# Designing a nanobody against a DUF4440 protein

The target is a DUF4440 domain-containing protein from Erythrobacteraceae; the sequence shown may be just one domain of it.

Target sequence: MQSYNAGDAEAAARHYAPDAFVFIPGQELRTGRDEIRANISRFMADPNFALAYENERLDVAASNDLAYSRGLLTVSYTDPATDAVRTIQSHYLLVMRRDPNDGWQVVQDISF

The binder is a 126-residue nanobody, and numbering runs sequentially along each chain.

Starting design: QVQLVESGGGLVQAGGSLRLSCAASGRTRSLDAVGWFRQAQGKEREFVATISWNGGSTYYTNSVKGRFTISRDDATNTVYLQMNSLKPEDTAIYYCAAILSFFSIPPSIPDFYDYWGQGTQVTVSS

Folding the sequences together gives this model.
Amino acid sequence: MQSYNAGDAEAAARHYAPDAFVFIPGQELRTGRDEIRANISRFMADPNFALAYENERLDVAASNDLAYSRGLLTVSYTDPATDAVRTIQSHYLLVMRRDPNDGWQVVQDISF
Amino acid sequence: QVQLVESGGGLVQAGGSLRLSCAASGRTRSLDAVGWFRQAQGKEREFVATISWNGGSTYYTNSVKGRFTISRDDATNTVYLQMNSLKPEDTAIYYCAAILSFFSIPPSIPDFYDYWGQGTQVTVSS
């Protein structure tokens, strides 16, 4: 299984724009890097947590300042009711914006 | 942390071949993908190829399709870039780069790669 530390959560959160949103079904909307990093840290604390993305579509605007990635998301986690590893499949949409100073950053991260 | 060390660069005549290696060490189980970028003098860094850590799926930029092959040896945590039919336009510093497995990543956008090697020079003489 994958192993993470606090530096991994910080690195992952820096890929998000300061005004980014994360939408996960059944969870409260998270906005901004602090809330997003806290959520990432909670996922990473689960030793059975794993994410896999399968990209189905990537389009980058001709202006090279907006892009989206869409596809399938597979997540594994420890089911708190049973302590067994549970794996679910869903879809994702990731919208990214290019900042002239900070490069490409995620602005919308949607699971559905 | 993950460390990436490239090797295998050098001087080769046009039409020749080189094999680049990227040895990954440290906490490699957290990676989603490892790939190669290159930067020619005076140009922006450009995507070459990437291989998914968990599924082995590969993706290549159009200018190298059919000439370059990316592969991985799981036992040694080493990613290879086999470069055949080399052209002077392939001259660049080649960088190995890696992505954490937490996020969905467009493979061609360098800004999302979390770890980078120091690079290895490839020079193709005409």
């Amino acid at each position: 299984m994958q192993s993470y530390n606090a530096g991994d959560a910080e690195a992952a959160a820096r890929h998000y724009a300061p005004d980014a949103f994360v939408f996960i079904p059944g969870q409260e909307l998270r906005t901004g890097r602090d809330e997003i990093r806290a959520n990432i840290s909670r996922f990473m604390a689960d030793p059975n947590f794993a994410l896999a993305y399968e990209n189905e579509r990537l389009d980058v605007a001709a202006s090279n300042d907006l892009a989206y990635s869409r596809g399938l998301l597979t997540v594994s986690y420890t089911d708190p009711a049973t302590d067994a590893v549970r794996t679910i499949q869903s879809h994702y949409l990731l919208v990214m914006r290019r900042d002239p100073n900070d490069g490409w950053q995620v602005v919308q991260d949607i699971s559905f | 942390q993950v460390q990436l060390v490239e090797s295998g660069g050098g001087l080769v005549q046009a039409g020749g071949s080189l094999r680049l290696s990227c040895a990954a060490s440290g906490r490699t189980r957290s990676l989603d993908a490892v790939g190669w970028f290159r930067q020619a003098q005076g140009k922006e860094r450009e995507f070459v190829a990437t291989i998914s850590w968990n599924g082995g799926s590969t993706y290549y930029t159009n200018s190298v399709k059919g000439r370059f092959t990316i592969s991985r040896d799981d036992a040694t945590n080493t990613v290879y870039l086999q470069m055949n039919s080399l052209k002077p336009e392939d001259t660049a510093i080649y960088y190995c780069a890696a992505i954490l497995s937490f996020f969905s990543i467009p493979p061609s956008i360098p800004d999302f790669y979390d770890y980078w090697g120091q690079g290895t020079q490839v020079t193709v003489s005409s």

The target's site combines helix residues (D8, A12, H15, I40, F43, M44), strand residues (Y53, L58, Y92, M96, W104, V106) and loop residues (Y4, Y16, F49). The nanobody meets it mainly through its CDR3 loop, with help from CDR1.

Nothing here comes from a binding experiment: every structure and effect is a computer prediction. Mutations are always in the binder, and each mutant is compared with the parent, the best design so far.

## 1. R29V, L100H, F102H, F112M

With these mutations, the modelled interaction stays about the same. In the parent, CDR1's R29 makes a backbone hydrogen bond to target Q2. In CDR3, L100 lies against target D8, F102 against a hydrophobic patch around target F43, and F112 against target H15, M96 and W104. The mutant cannot be placed reliably, so its tolerance of such changes is unexplained. The parent stays.

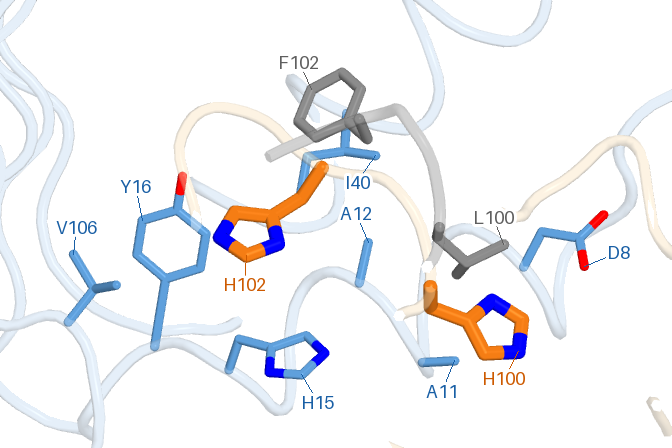
F102H and L100H near target D8, H15, Y16 and I40, with old side chains gray, new ones orange and target residues blue. Throughout, dashed lines are the polar contacts of just the one model drawn; the text follows the consensus of the predictions, so the two can differ.

## 2. F103L, F112W

This CDR3 pair weakens the modelled interaction and is dropped. F103 normally rests on target Y16, and F112 on the patch around target W104. Leucine removes one aromatic ring while tryptophan enlarges the other. Either could spoil the fit, but the new contacts are uncertain.

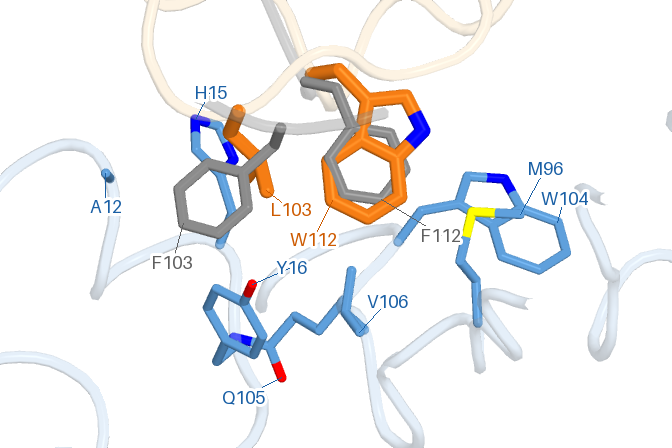
F112W and F103L with target H15, Y16, M96 and W104.

## 3. F102Y, F103R, D111M, F112S

The modelled interaction gets weaker, and the parent stands. CDR3's phenylalanines all become more polar, and methionine cannot make D111's side-chain hydrogen bond to the backbone of target W104. Poorer hydrophobic packing is a plausible cause, though no dependable pose emerges.

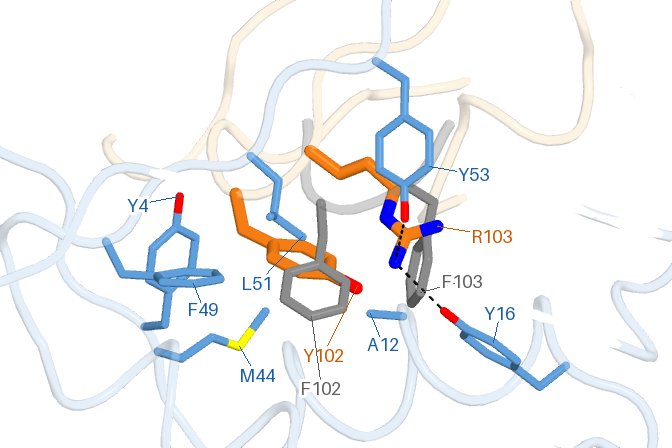
F102Y and F103R with target Y16, M44, F49 and L51.

## 4. L100I

The modelled interaction is essentially unchanged. Leucine at this CDR3 position sits against target D8, whereas isoleucine only brushes target D8 and A11. Such light contact seems to matter little here, and the parent keeps its leucine.

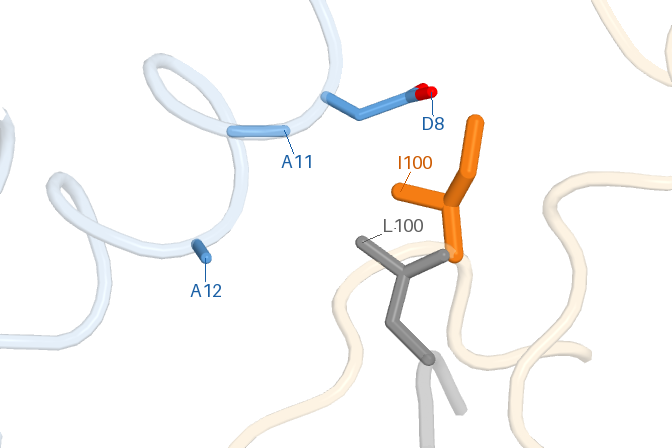
L100I beside target D8, A11 and A12.

## 5. D111R, D114E

A weaker modelled interaction follows these CDR3 mutations, so neither is kept. The parent's D111 hydrogen-bonds to the backbone of target W104, and D114 to target H15. Reversing one charge and lengthening the other side chain could disturb these bonds, but the mutant's placement is too uncertain to tell.

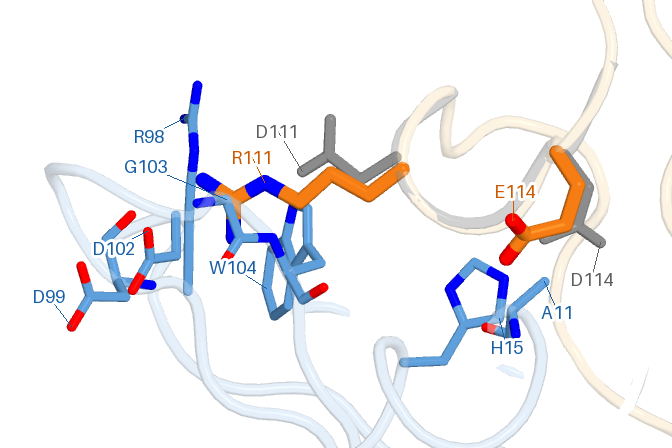
D111R and D114E, laid onto the parent's pose, near target H15, G103 and W104.

## 6. F112Y

On its own, F112Y makes the modelled interaction weaker and is discarded. The CDR3 phenylalanine nestles against target H15, M96, W104, Q105 and V106. Tyrosine adds only a hydroxyl, which may lack room or a hydrogen-bond partner there. Without a trustworthy pose, this remains an inference.

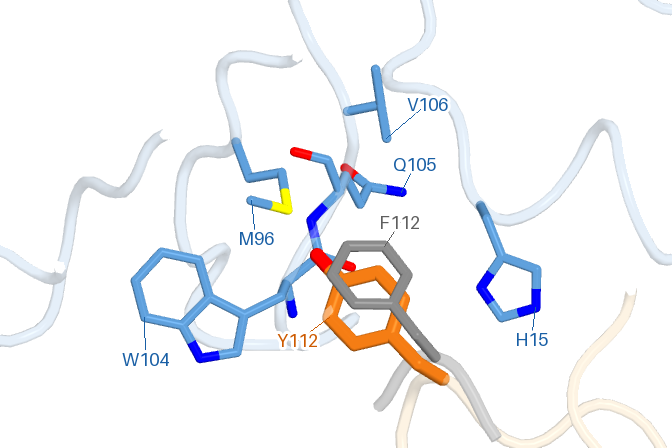
F112Y with target H15, M96, W104 and V106.

## 7. R27T, F112K

The modelled interaction weakens, leaving the parent in place. Threonine cannot reproduce the salt bridge from CDR1's R27 to target D8, and lysine brings a charge to F112's largely nonpolar surroundings. Either could be costly, and the mutant has no reliable pose.

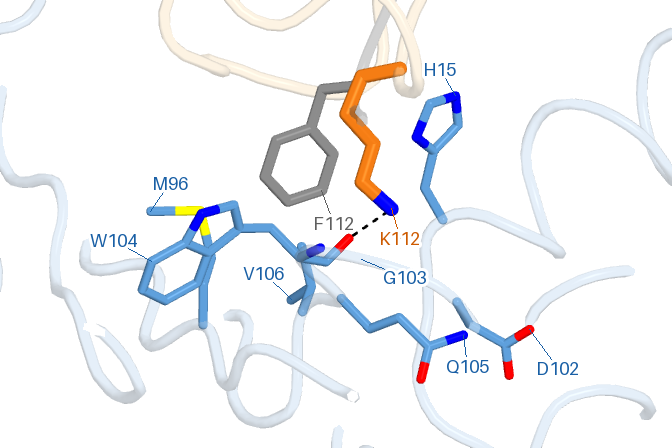
F112K with target H15, M96, W104 and V106.

## 8. F112G

Removing this side chain gives a weaker modelled interaction. Glycine has nothing to lay against target M96 and W104, and it may also loosen CDR3. The pose is uncertain, but the result suggests that the ring contributes. F112 stays.

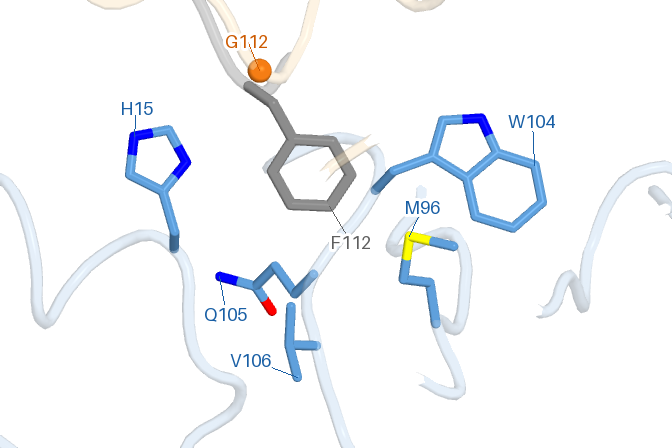
F112G with target H15, M96, W104 and V106.

## 9. S104P

With S104P, the modelled interaction gets much stronger. The CDR3 serine lies against target Y53 and Y92 and hydrogen-bonds to the latter. Proline gives up that bond, keeps both neighbours and also reaches target L73. Its compact nonpolar ring probably suits this strand surface and may stiffen the loop.

Elsewhere, binder D32 gains a hydrogen bond to target Y53 and binder I109 meets target L58, while F102 leaves target L51. This mutant becomes the parent.

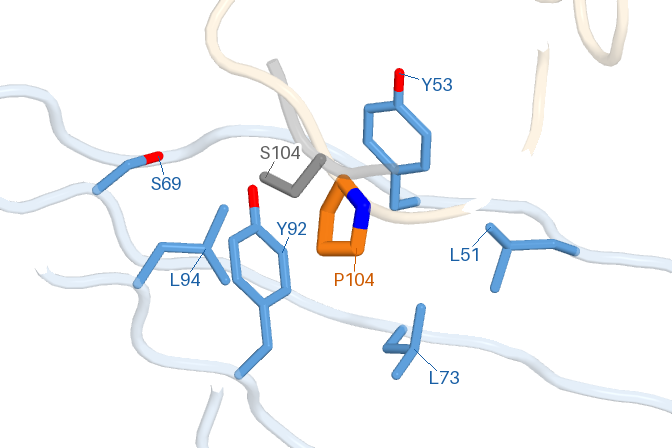
S104P with target Y53, L73, Y92 and L94.

## 10. P104L

Leucine at the same position makes the modelled interaction much weaker. Proline's fit against target Y53, L73 and Y92 gives way to an uncertain pose. Hydrophobicity alone seems insufficient: proline's small size or its backbone constraint probably matters too. P104 is retained.

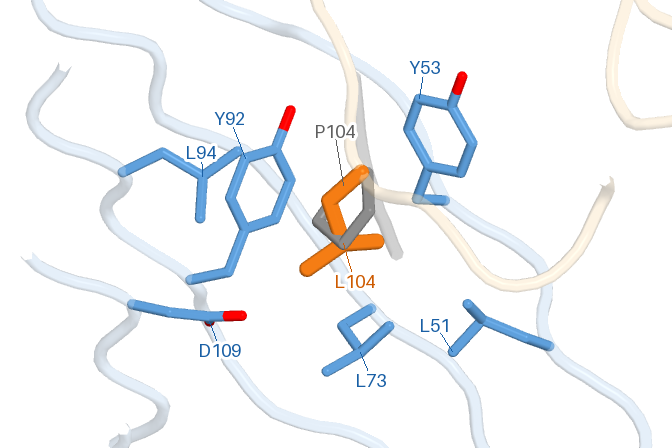
P104L with target Y53, L73 and Y92.

## 11. N54S, S101M, S108V, P110A

These mutations leave the modelled interaction about level. In CDR2, serine loses N54's faint contact with target Q2 and L51. In CDR3, M101 skims more of the surface around target Y4 than serine does, position 108 still grazes target L58, and position 110 has no steady partner either way. These marginal contacts seem to change little, and the parent stays.

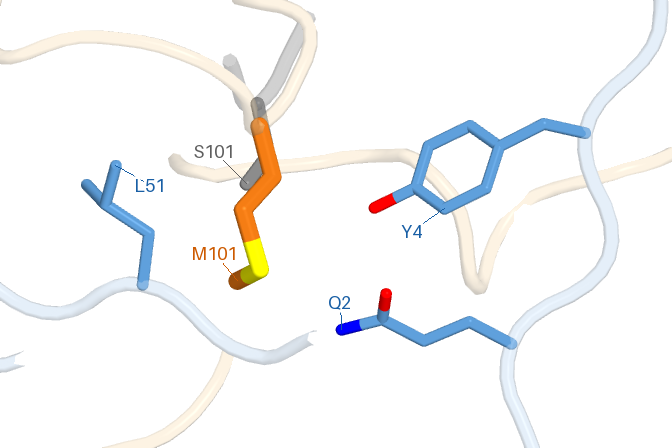
S101M near target Q2, Y4 and L51.

## 12. S30T, D32A

The modelled interaction gets stronger with this CDR1 pair, which is carried forward. S30 rests on target Y4, whereas threonine only grazes target D8. Alanine gives up D32's hydrogen bond and packing with target Y53, and binder R27 loses its bond to the backbone of target S3. These losses do not explain the gain. Removing a charge from the interface might help, but neither mutation is tested alone.

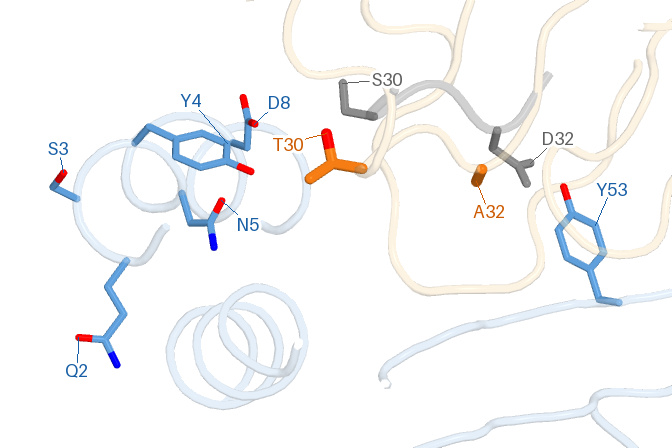
D32A and S30T with target Y4, D8 and Y53.

## 13. L31I, S108I

Here the modelled interaction becomes much weaker, and both mutations are dropped. CDR1 position 31 has no steady target contact before or after, while CDR3's I108 presses more firmly on target L58 than serine does. However, binder N54 and Y59 lose hydrogen bonds to the backbones of target L51 and N55. The loops may have shifted, so a closer local contact need not improve the whole interface.

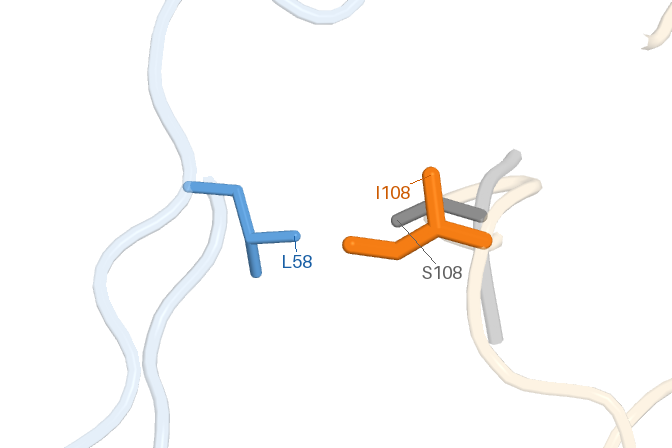
S108I beside target L58.

## 14. S52T, L100F

There is no clear change in the modelled interaction. CDR2 position 52 grazes target Y53 with either side chain. F100 extends leucine's contact with target D8 to Y4, A12 and M44. Meanwhile, binder F102 loses target M44, and F112 loses a backbone hydrogen bond to target H15. Gains and losses may cancel, and the parent remains.

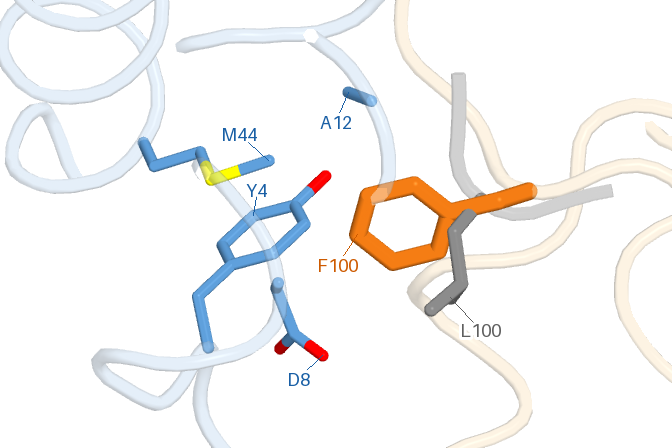
L100F with target Y4, D8, A12 and M44.

## 15. L100A, F103T, I109L, D111N

Together, these CDR3 mutations weaken the modelled interaction and are set aside. Alanine retains only a trace of L100's contact with target D8. F103, in this parent, lies against target H15, Y16, L94 and V106; threonine keeps L94 and hydrogen-bonds to Y16. Binder L109 loses target L58, while N111 preserves the aspartate's contacts. Reduced packing may outweigh the new bond.

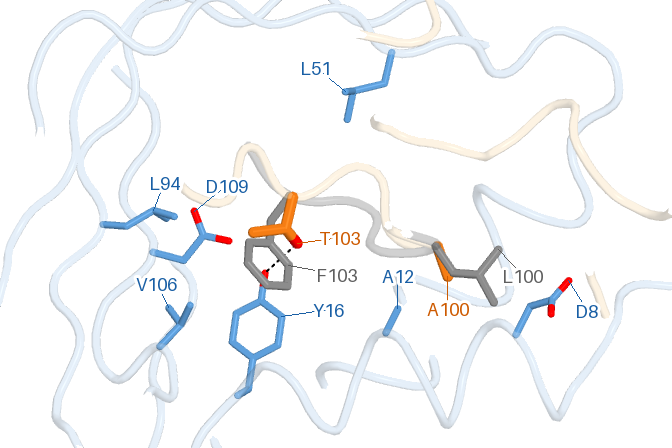
F103T and L100A with target D8, Y16, L94 and V106.

## 16. L100I, F103N, I105V, P107Y

This CDR3 set strengthens the modelled interaction and becomes the parent. I100 adds target Y4 and A12 to leucine's contact with D8. N103 trades much of phenylalanine's packing for hydrogen bonds to target H15 and Y16, both rings with polar groups. V105 keeps the backbone hydrogen bond to target Y53 and gains contact with target H15. Y107 lies against target Y53, whereas proline meets target N55.

The gain belongs to the set. L100I alone is neutral in mutant 4, although in a different parent.

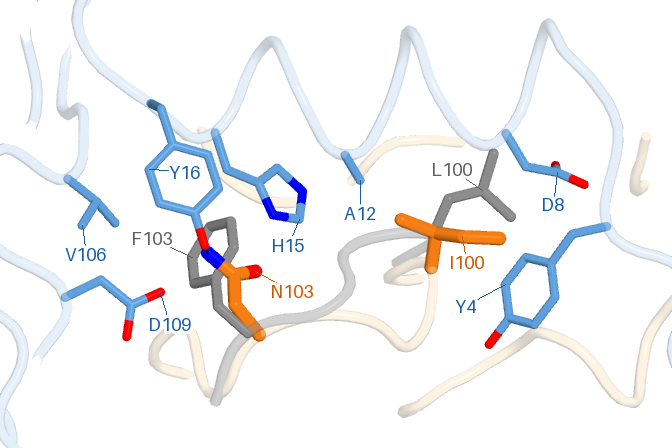
F103N and L100I with target Y4, D8, A12, H15 and Y16.

## 17. D111N, Y115T

The modelled interaction is weaker with this CDR3 pair, so the parent holds. N111 keeps the aspartate's packing and its hydrogen bond to the backbone of target W104. The shorter T115 loses tyrosine's hydrogen bond to target D8. That is the more visible loss, but removing D111's charge could also matter, since both mutants carrying D111N fare worse.

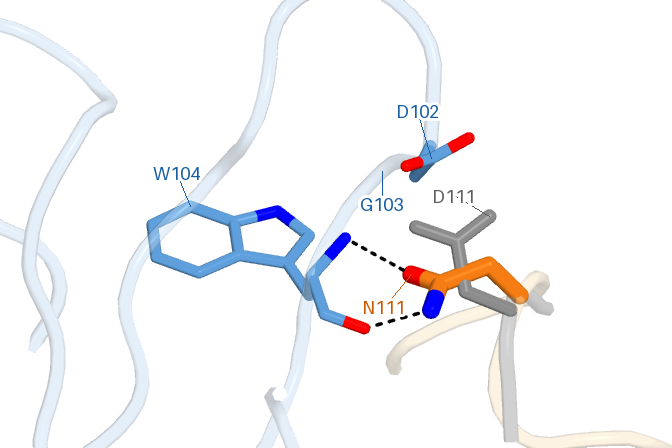
D111N with target D102, G103 and W104.

## 18. I99T, F112H

These CDR3 mutations make the modelled interaction much weaker and are not kept. I99 only brushes target H15 and Y53, and threonine retains just the former. H112 merely grazes target H15, losing phenylalanine's backbone hydrogen bond and its packing from target M96 to V106. The smaller, more polar ring probably suits this patch poorly, though I99T may contribute.

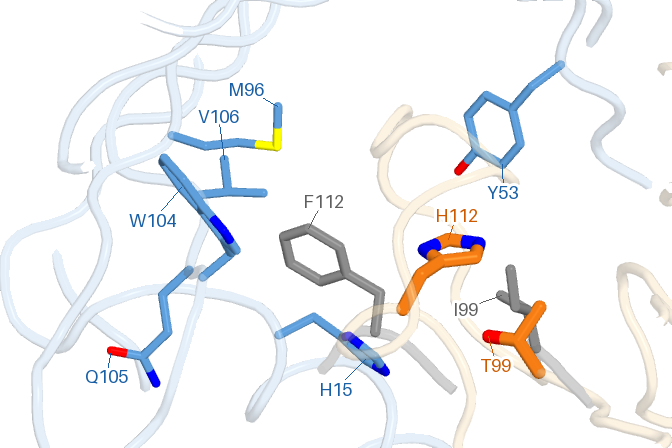
F112H and I99T with target H15, Y53, M96 and W104.

## What this target wants

The best design is mutant 16, carrying S30T, D32A, L100I, F103N, S104P, I105V and P107Y. Its interface is confidently predicted, and its modelled interaction is much stronger than the starting design's.

Final design: QVQLVESGGGLVQAGGSLRLSCAASGRTRTLAAVGWFRQAQGKEREFVATISWNGGSTYYTNSVKGRFTISRDDATNTVYLQMNSLKPEDTAIYYCAAIISFNPVPYSIPDFYDYWGQGTQVTVSS

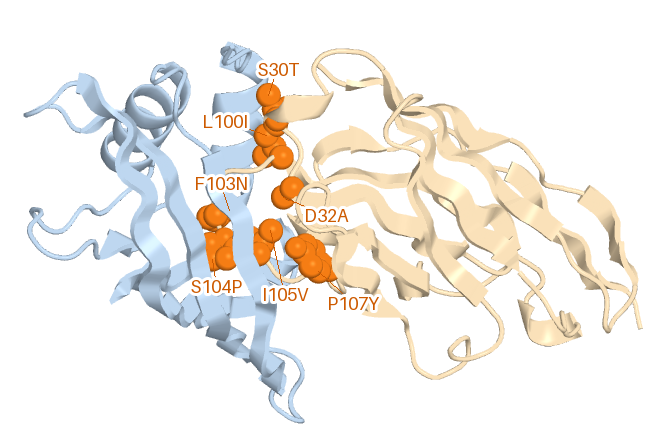
The final complex, with the target pale blue, the binder pale orange and side chains that differ from the start as orange spheres.

The predictions favor an interface carried by CDR3. The clearest preferences are proline at binder position 104, against target Y53, L73, Y92 and L94, and phenylalanine at 112, against target H15, M96 and W104. F102 covers the hydrophobic patch around target F43, although it is never mutated alone. Position 100 accepts several larger nonpolar side chains.

The favored design surrounds this packing with polar contacts: binder R27 and Y115 to target D8, N103 to target H15 and Y16, D111 to the backbone of target W104, and D114 to target H15. T30 with A32 is supported only as a pair, and I100, N103, V105 and Y107 only as a set.

The predictions argue against leucine at binder position 104, the L31I and S108I combination, and changes that sacrifice the polar contacts of D111 or Y115. They also discourage replacing F112: every mutant that does so has a weaker modelled interaction, apart from one uncertain tie containing methionine.